Substitutions in an antibody Fv designed against a DUF2917 domain-containing protein

The starting design was an antibody Fv, with VH and VL chains, positioned against several strands and their connecting loops in a DUF2917 domain-containing protein from Sulfuritalea sp. All structures and binding effects described here were predicted by computation, and none was measured.

Target sequence: MPTAQTLLLHPDRPLCLDAARGAELRVDAGIVWITVGGVAGDVFLAAGECYRVPGRGRVLAEAMRGTASVRLESAARRAIPIRFEAA

Starting design: VH: EVQLVQSGAEVKKPGASVKVSCKASGYDFLDNAISWVRQAPGQRLEWMGYIYPYFNIAKYNEKFTGRVTITRDTSASTAYMELSSLRSEDTAVYYCARLAEYETPILTVALDYWGQGTLVTVSS VL: DIQMTQSPSSLSASVGDRVTITCRASQDISNRLNWYQQKPGKAPKLLLYYASNLQSGVPSRFSGSGSGTDYTLTISSLQPEDFATYFCQQTYRLPFTFGGGTKVEIK

This is the structural model for those sequences.
């Protein structure tokens, strides 16, 4: 059974994912900045856009202005562990 | 009150270009994307793309790849849509519309305010 | 692209009738569906967002339901000002796509 998690992102509270290769991040609203450790280049997603995580490095996802809404989807049976960066 | 006011009707020949303007008022222009949607006679609405004016980030329907360019002038609170290499099947009413964000358990989007529409007629 | 199929394409009804319009997506859109009303020669007007939420200023006789791929717009008691074309739109994935519309006509 695929897994899905819907998350609200805020500019000062980046989402951190480990072991998320192959998962899909889909943006419902706002602008999201994504980086993946070991993968060159930043990715910026807007409403209706999707991004499949290409590598095994840590994923950081941040809202760029105001709140963003992201759905994290995976074909794997286990939910991907999520956490928000602590101060 | 939120208003989107579009430029007037245009008549063009095949192969030409058209640029439609959309002036926003009644809200902070930088807060929302502006979408462009067209409607040919007797046809369904067709999303062409949108622009997020704060970041100057535009996204497009790939159906129009290479022909549509969406821009903005933040000092004039105005978005623009330019369609090039016009064909007769591009005859349509072109709308701009504000992409509103709604807080449900998550944020979602909808087109809450629309411009009055701009008729573009392409004929030989 | 996600295809949106509306039915019926048109219907005739009398003032006071209950009207139901359906919209089917070619894949799960998880309630990222909006409803619009359009009268001849006018821009569309947003009625409902996120499947069932009523836009400010829209009369409560309009309601929405559904999930997954199947969604419904209901007008509980049709009024003279409700004769128009109605269409759905998904915002789950770009390009955003619209249904073909349902024209509601006076009987």
């Amino acid at each position: 059974m695929p897994t899905a998690q819907t998350l609200l992102l805020h500019p000062d509270r980046p989402l951190c994912l480990d072991a998320a290769r192959g998962a899909e991040l889909r943006v419902d609203a706002g602008i999201v900045w994504i980086t993946v450790g070991g993968v060159a280049g930043d990715v910026f997603l807007a409403a209706g856009e999707c991004y499949r995580v290409p590598g095994r490095g840590r994923v950081l996802a941040e809202a760029m202005r105001g709140t963003a809404s992201v759905r994290l989807e995976s074909a794997a049976r286990r939910a991907i562990p999520i956490r928000f960066e602590a101060a | 009150e939120v208003q989107l006011v579009q430029s007037g009707a245009e008549v063009k020949k095949p192969g030409a270009s058209v640029k439609v303007s959309c002036k926003a008022s009644g809200y902070d222009f930088l807060d929302n994307a502006i979408s462009w949607v067209r409607q040919a006679p007797g046809q369904r609405l067709e999303w062409m793309g949108y622009i997020y004016p704060y970041f100057n980030i535009a996204k497009y329907n790939e159906k129009f790849t290479g022909r549509v360019t969406i821009t903005r002038d933040t000092s004039a609170s105005t978005a623009y849509m330019e369609l090039s290499s016009l064909r007769s099947e591009d005859t349509a009413v072109y709308y701009c519309a504000r992409l509103a964000e709604y807080e449900t358990p998550i944020l979602t989007v909808a087109l809450d305010y629309w411009g009055q529409g701009t008729l573009v007629t392409v004929s030989s | 692209d996600i295809q949106m199929t509306q039915s019926p394409s048109s219907l005739s009804a009398s003032v006071g009738d209950r009207v139901t319009i359906t919209c089917r997506a070619s894949q799960d859109i998880s309630n990222r569906l909006n409803w619009y009303q359009q009268k001849p020669g006018k821009a569309p007007k947003l009625l409902l967002y996120y499947a069932s939420n009523l836009q400010s200023g829209v009369p409560s006789r309009f309601s929405g339901s559904g999930s997954g791929t199947d969604y419904t717009l209901t007008i509980s008691s049709l009024q003279p000002e409700d004769f128009a074309t109605y269409f759905c739109q998904q915002t789950y994935r770009l390009p955003f796509t619209f249904g073909g519309g349902t024209k509601v006509e006076i009987k």

Numbering runs sequentially along each chain, and residues without a VH or VL label belong to the target. CDR-H2 covered Ile31, Ala46, Met64 and Arg65, while CDR-H3 lay across Thr6, Ala29 and Thr67. CDR-L3 ran alongside Ala47 to Glu49 and, with CDR-L1, faced a charged patch that included Arg26, Asp28 and Arg71. Each round modified the current lead, the best design up to that point, and was compared with it.

In round 1, when VH tyrosine 50 to tryptophan and VH tyrosine 54 to phenylalanine were introduced, predicted affinity fell sharply. VH Tyr50 had rested on Ala46 and hydrogen-bonded to the Ala47 backbone, whereas the tryptophan touched both alanines without that bond. VH Phe54 still lay against Arg65. The lost bond and the bulkier ring may have contributed, although the two substitutions were not separated.

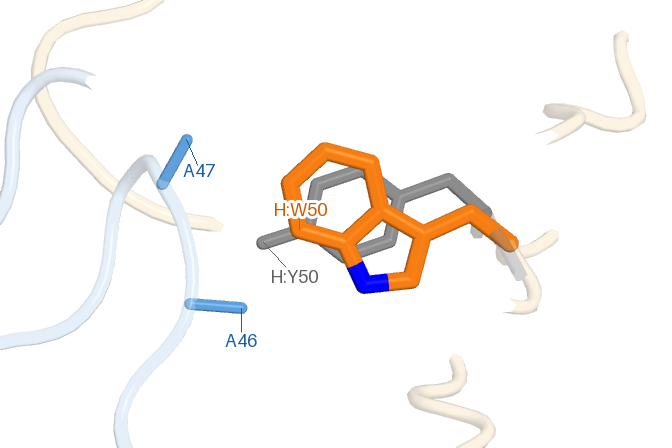
VH tyrosine 50 to tryptophan near Ala46 and Ala47, with the old side chain in gray, the new one in orange and target residues in blue. Here and below, any dashes link polar atoms that lie close in one sampled model; the discussion ignores those that don't recur across predictions.

In round 2, the predicted result for VL arginine 93 to glutamate was a gain in binding. The arginine had formed a salt bridge with Glu24 and touched Cys50, but it also sat close to the positive Arg26. Glutamate gave up those contacts and paired with Arg26. Turning repulsion into attraction probably outweighed the losses, and this variant became the current lead.

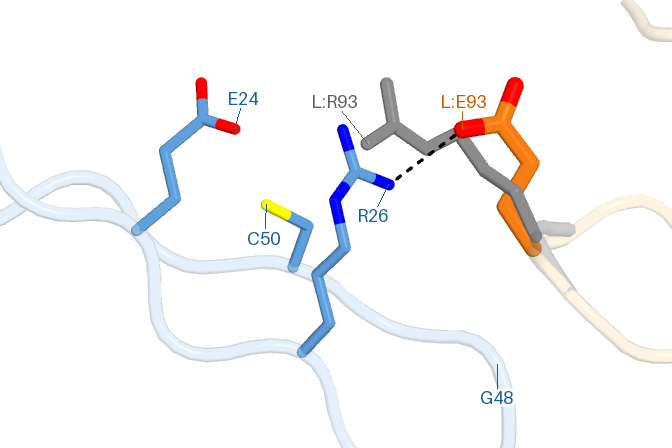
VL arginine 93 to glutamate with Glu24, Arg26, Gly48 and Cys50.

In round 3, the variant with VH tyrosine 102 to valine and VL glutamine 55 to glutamate bound more favorably in the modelled complex. Neither position contacted the target consistently, before or after. Elsewhere, VH Asp28 gained a salt bridge with Arg65, VH Leu107 traded contact with Ala68 for a backbone hydrogen bond to Ser69, and VL Tyr92 lost its bond to Glu73. The benefit was presumably indirect and could not be assigned to either substitution. Both were carried forward.

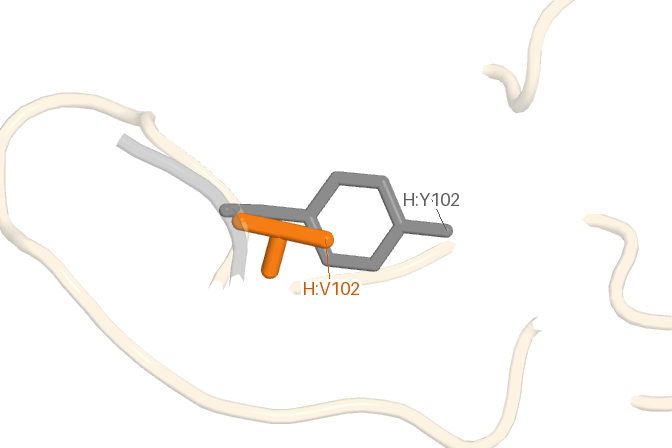
VH tyrosine 102 to valine, with no target residue close enough to show.

In round 4, for the binder carrying VH aspartate 31 to asparagine and VH leucine 99 to phenylalanine, predicted association was strongly disfavored. The salt bridge from VH Asp31 to Arg65 became a hydrogen bond, and position 99 of VH lost its marginal contact with Ala47. Removing a negative charge beside the arginine was a plausible cause, but the larger phenylalanine could also have disturbed CDR-H3.

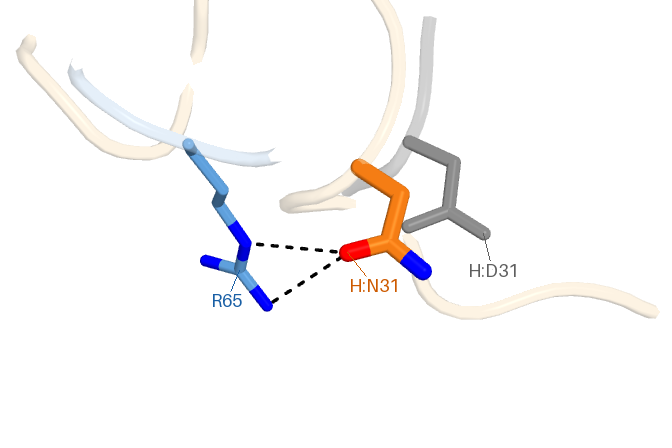
VH aspartate 31 to asparagine beside Arg65.

In round 5, with VH threonine 104 to alanine, computed binding was about as strong as in the current lead. Neither side chain engaged the target, which suggested that the threonine hydroxyl was dispensable. VH Leu107 picked up a contact with Leu8 without evident benefit, and the substitution was not kept.

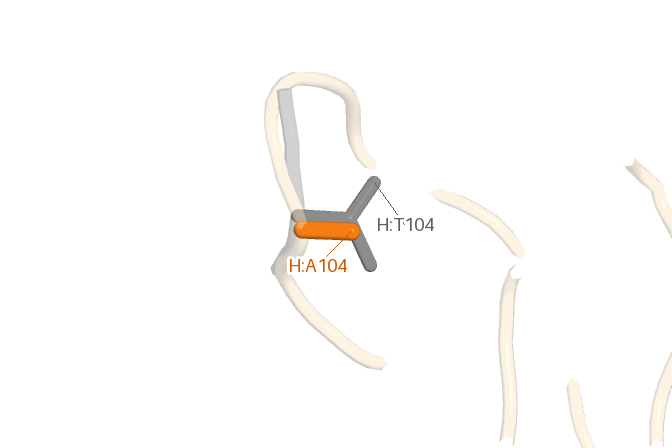
VH threonine 104 to alanine, with no target residue within drawing range.

Round 6 changed VH phenylalanine 55 to tyrosine and VH valine 109 to arginine, and the predicted outcome was a steep decline. VH Phe55 had nestled against Ile31, Met64 and Arg65, and VH Val109 against Ala29 and Ala47. The variant could not be placed reliably on the target, so its contacts were unknown. A long, charged side chain would probably fit poorly against the two alanines, though the added hydroxyl might also have interfered.

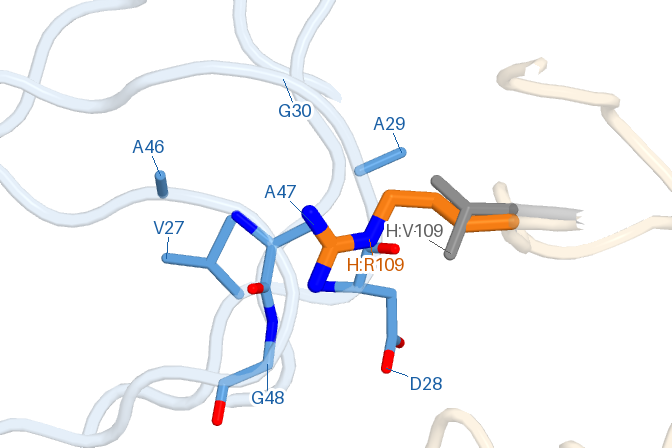
VH valine 109 to arginine, overlaid on the earlier design's pose, with Val27 to Gly30 and Ala46 to Gly48.

In round 7, introducing VH tyrosine 50 to lysine and VH leucine 107 to glutamine lowered predicted affinity. The lysine kept the hydrogen bond to Ala47 but no longer covered Ala46. The glutamine retained the Ala29 contact and the backbone bond to Ser69, while a hydrogen bond to Thr67 replaced packing against Thr67 and Ser69. VH Ile57 also left Ile31. The polar replacements apparently did not compensate for the lost nonpolar contact.

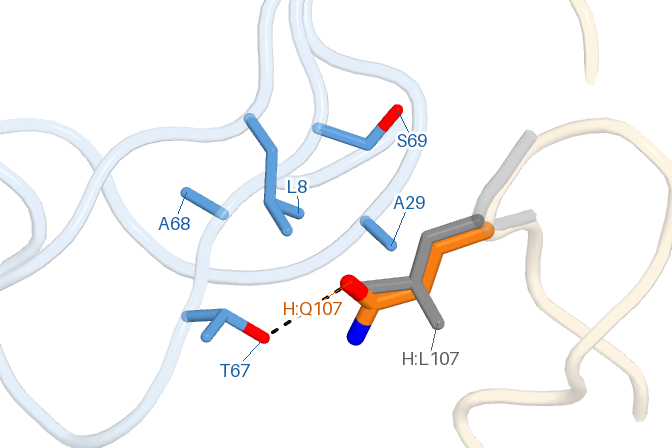
VH leucine 107 to glutamine with Leu8, Ala29, Thr67, Ala68 and Ser69.

In round 8, the prediction for VL serine 30 to tryptophan with VL tyrosine 92 to glutamine was essentially no change. VL Ser30 had hydrogen-bonded to Arg71, which the tryptophan only grazed. VL Gln92 stayed against Arg26 but bonded to Arg71, where the tyrosine had bonded to Arg26, and VL Arg32 came to rest on Arg71. These exchanges may have balanced, and the current lead was retained.

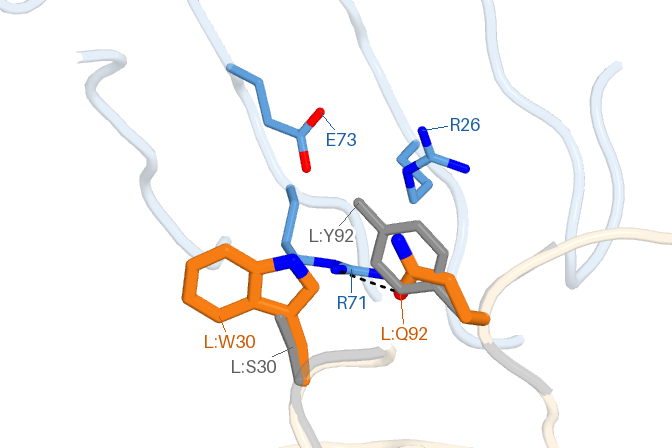
VL tyrosine 92 to glutamine and VL serine 30 to tryptophan near Arg26, Arg71 and Glu73.

In round 9, the variant with VH tyrosine 50 to lysine alone bound less favorably in the model. The lysine again reached the Ala47 backbone, now joined by VH Tyr52, but left Ala46 uncovered. Hydrogen bonding therefore seemed insufficient without the fit of the tyrosine ring. This substitution could account for the decline in round 7, leaving the effect of VH Gln107 unresolved.

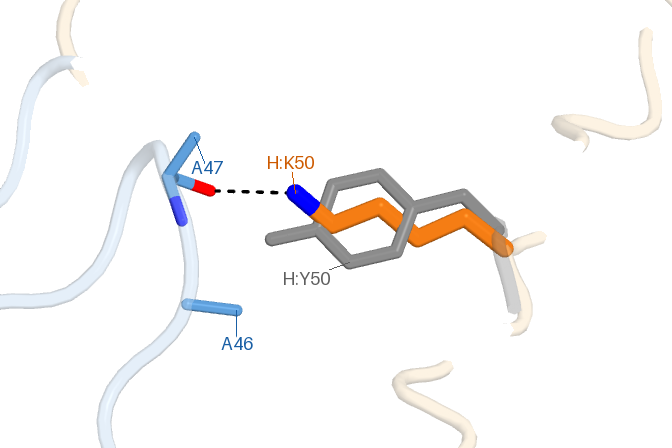
VH tyrosine 50 to lysine near Ala46 and Ala47.

In round 10, for the binder carrying VH threonine 108 to isoleucine and VL arginine 32 to glycine, computed association was disfavored. VH Ile108 only brushed Asp28 and Ala29, as the threonine had. Glycine removed the salt bridge from VL Arg32 to the target's Asp28, along with a nearby like-charge encounter with Arg71. Unlike VL Arg93, this arginine may have contributed more through attraction than it cost in repulsion.

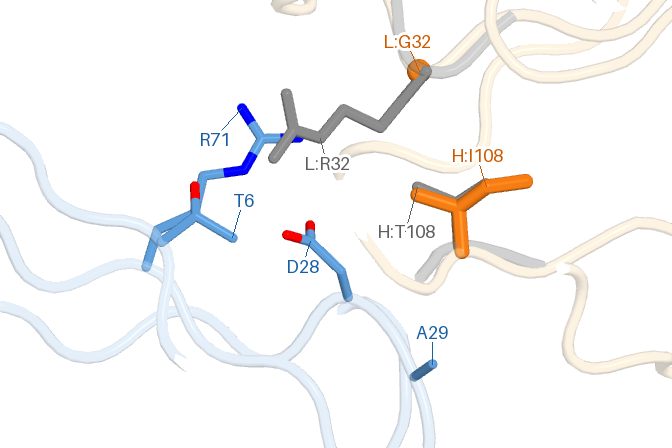
VL arginine 32 to glycine and VH threonine 108 to isoleucine with Thr6, Asp28, Ala29 and Arg71.

In round 11, with VH glutamate 103 to aspartate and VH isoleucine 106 to proline, predicted binding was about as strong as before. Neither acidic residue contacted the target steadily, and proline kept only a trace of the isoleucine's contact with Thr6. VH Leu107 exchanged Thr67 for Leu8, and VH Thr108 settled against the target's Asp28. This part of CDR-H3 appeared able to rearrange at little cost, but the pair was not adopted.

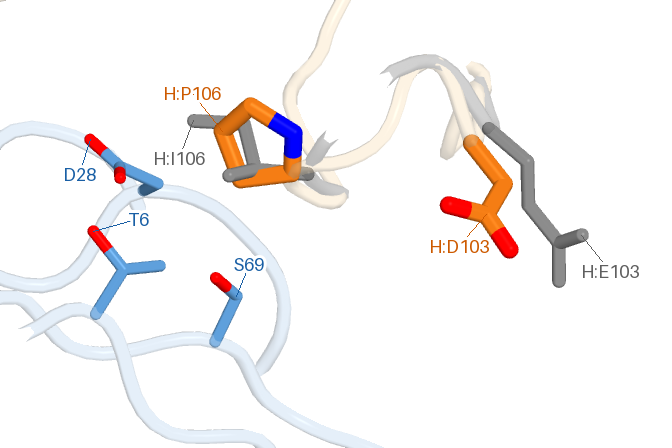
VH isoleucine 106 to proline and VH glutamate 103 to aspartate with Thr6, Asp28 and Ser69.

Round 12 changed VH tyrosine 54 to tryptophan and VL leucine 94 to proline, and predicted binding declined. VH Trp54 remained on Arg65. VL Pro94 still touched Gly48 but lost the leucine's backbone hydrogen bond to it and the contact with Glu49. Proline has no backbone NH to donate, which could explain the missing bond. Contacts around Ile31, Arg26 and Arg71 also shifted, so the cause remained uncertain.

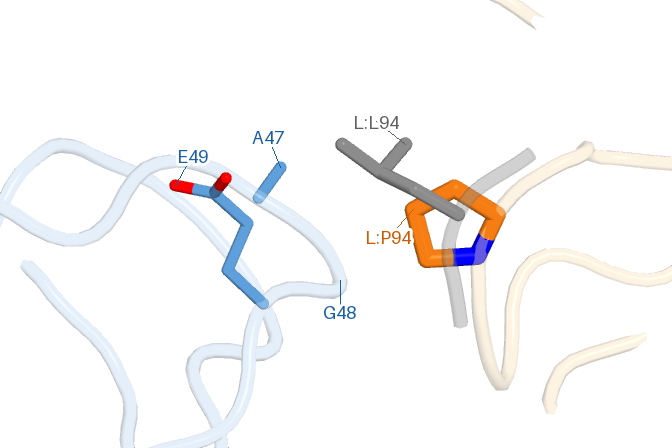
VL leucine 94 to proline beside Ala47, Gly48 and Glu49.

In round 13, when VH tyrosine 52 to alanine and VL leucine 94 to methionine were introduced, predicted affinity dropped steeply. VH Tyr52 had spanned Ile31 and Ala46, and VL Leu94 had lain along Gly48 and Glu49. No dependable binding arrangement emerged for the variant. Removing the aromatic ring could have left a gap over the nonpolar patch, although a contribution from methionine was not excluded.

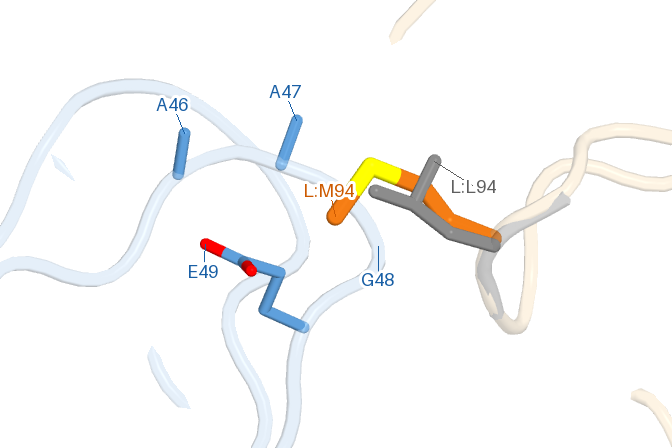
VL leucine 94 to methionine, overlaid on the earlier design's pose, with Ala46 to Glu49.

In round 14, the predicted effect of VH glutamate 103 to aspartate alone was negligible, and it was not kept. The shorter side chain preserved the charge and, like glutamate, had no lasting target contact. Together with round 11, this suggested that VH Pro106 was also roughly neutral.

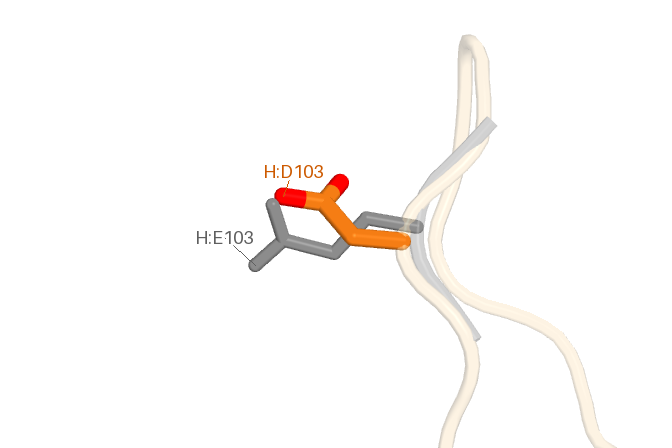
VH glutamate 103 to aspartate, with no target residue near enough to appear.

In round 15, the variant with VH tyrosine 52 to leucine and VH lysine 59 to histidine bound less favorably in the modelled complex. Leucine preserved contact with Ile31 and Ala46 and added Phe44. Histidine, usually uncharged at neutral pH, touched Glu49 without the lysine's salt bridge. The bridge from VH Asp28 to Arg65 and the contact of VH Ile57 with Ile31 also disappeared. Weaker charge pairing may have mattered, as may the loss of the tyrosine ring.

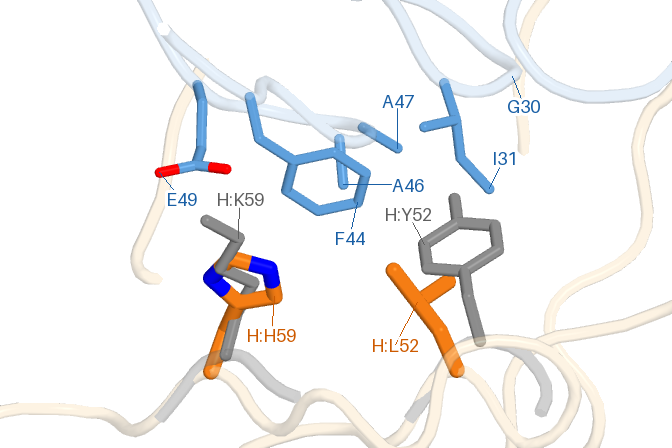
VH tyrosine 52 to leucine and VH lysine 59 to histidine with Gly30, Ile31, Phe44, Ala46, Ala47 and Glu49.

In round 16, for the binder carrying VL asparagine 53 to serine, computed association was about level with the current lead, which stayed in place. Neither small polar residue engaged the target from this CDR-L2 position. VH Leu107 again reached Leu8 with no apparent advantage.

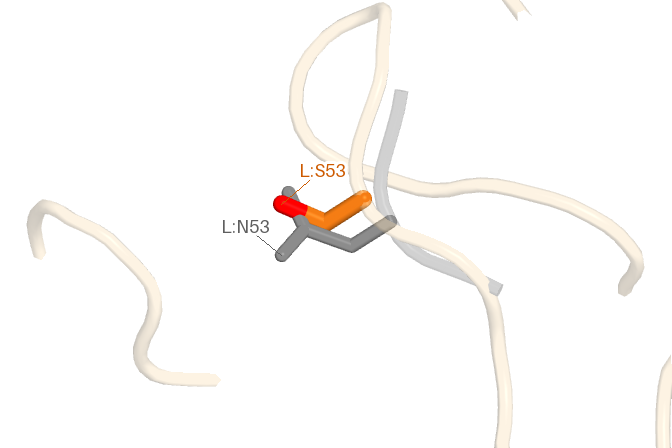
VL asparagine 53 to serine, with no target residue close enough to draw.

In round 17, with VH tyrosine 50 to arginine and VH tyrosine 54 to serine, predicted binding was weaker. Arginine maintained both the Ala46 contact and the Ala47 hydrogen bond, and added a salt bridge to Glu49. Serine, however, scarcely reached Arg65 or Ile31. VH Ile57 lost contact with Ile31, as did VH Glu101 with Ala29. The new charge pair apparently could not offset the removal of the aromatic rings.

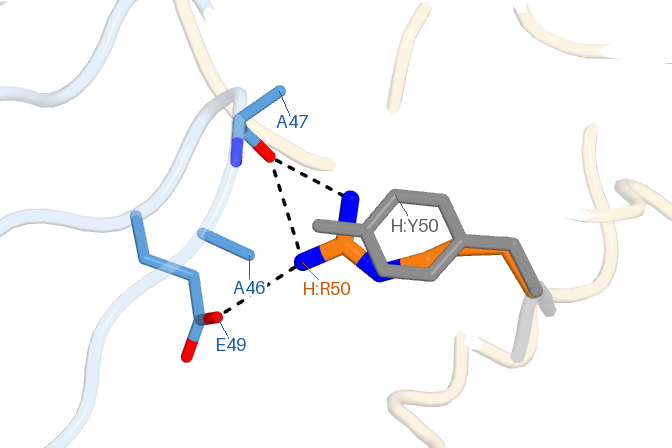
VH tyrosine 50 to arginine with Ala46, Ala47 and Glu49.

Round 18 changed VH tyrosine 50 to isoleucine and VH leucine 107 to serine, and the predicted outcome was a decline. Isoleucine made no steady target contact, although VH Tyr52 took over the bond to Ala47. Serine kept the backbone bond to Ser69 but lost the leucine's packing against Ala29, Thr67 and Ser69. Both replacements were probably too short to fill the vacated space.

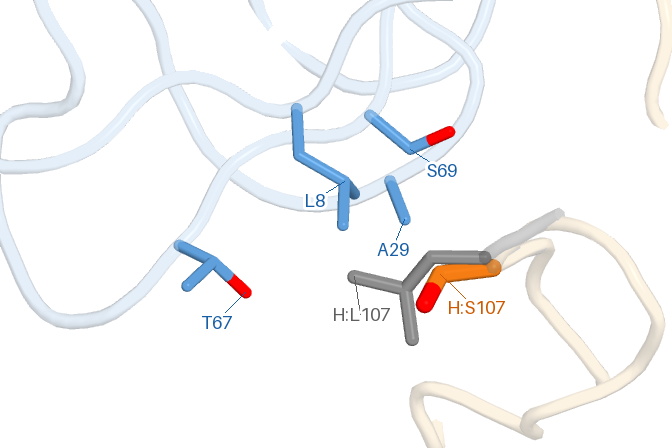
VH leucine 107 to serine with Leu8, Ala29, Thr67 and Ser69.

The best design overall came from round 3 and combined VL arginine 93 to glutamate, VH tyrosine 102 to valine and VL glutamine 55 to glutamate. It was predicted to bind far better than the starting design, with a confidently modelled interface.

Final design: VH: EVQLVQSGAEVKKPGASVKVSCKASGYDFLDNAISWVRQAPGQRLEWMGYIYPYFNIAKYNEKFTGRVTITRDTSASTAYMELSSLRSEDTAVYYCARLAEVETPILTVALDYWGQGTLVTVSS VL: DIQMTQSPSSLSASVGDRVTITCRASQDISNRLNWYQQKPGKAPKLLLYYASNLESGVPSRFSGSGSGTDYTLTISSLQPEDFATYFCQQTYELPFTFGGGTKVEIK

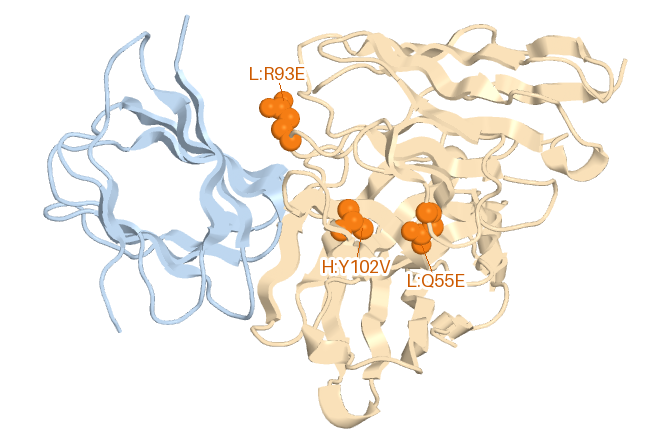
The whole final complex, with the target in pale blue, the binder in pale orange and side chains that differ from the start as orange spheres.

The predictions favored close nonpolar cover over Ala29, Ile31, Ala46 and Ala47, bordered by matched charges. VH Tyr50 supplied both a ring against Ala46 and a hydrogen bond to Ala47, and every variant replacing it was predicted to bind worse. Aromatic residues at VH 52, 54 and 55, leucine at VH 107, valine at VH 109 and the backbone bond from VL Leu94 to Gly48 also appeared worth preserving, although that evidence came from paired substitutions.

Among the charges, the clearest preference was for an acidic residue at VL 93 facing Arg26. The predictions were also consistent with keeping VH Asp28 and VH Asp31 near Arg65, VH Lys59 against Glu49 and VL Arg32 against the target's Asp28. VH 103, 104 and 106, VL 53, and VL 30 and 92 as a pair tolerated the replacements tried. The changes to avoid, on these predictions, were placing a positive charge at VL 93, removing established salt bridges without a replacement, and putting charged or undersized side chains over the target's nonpolar center.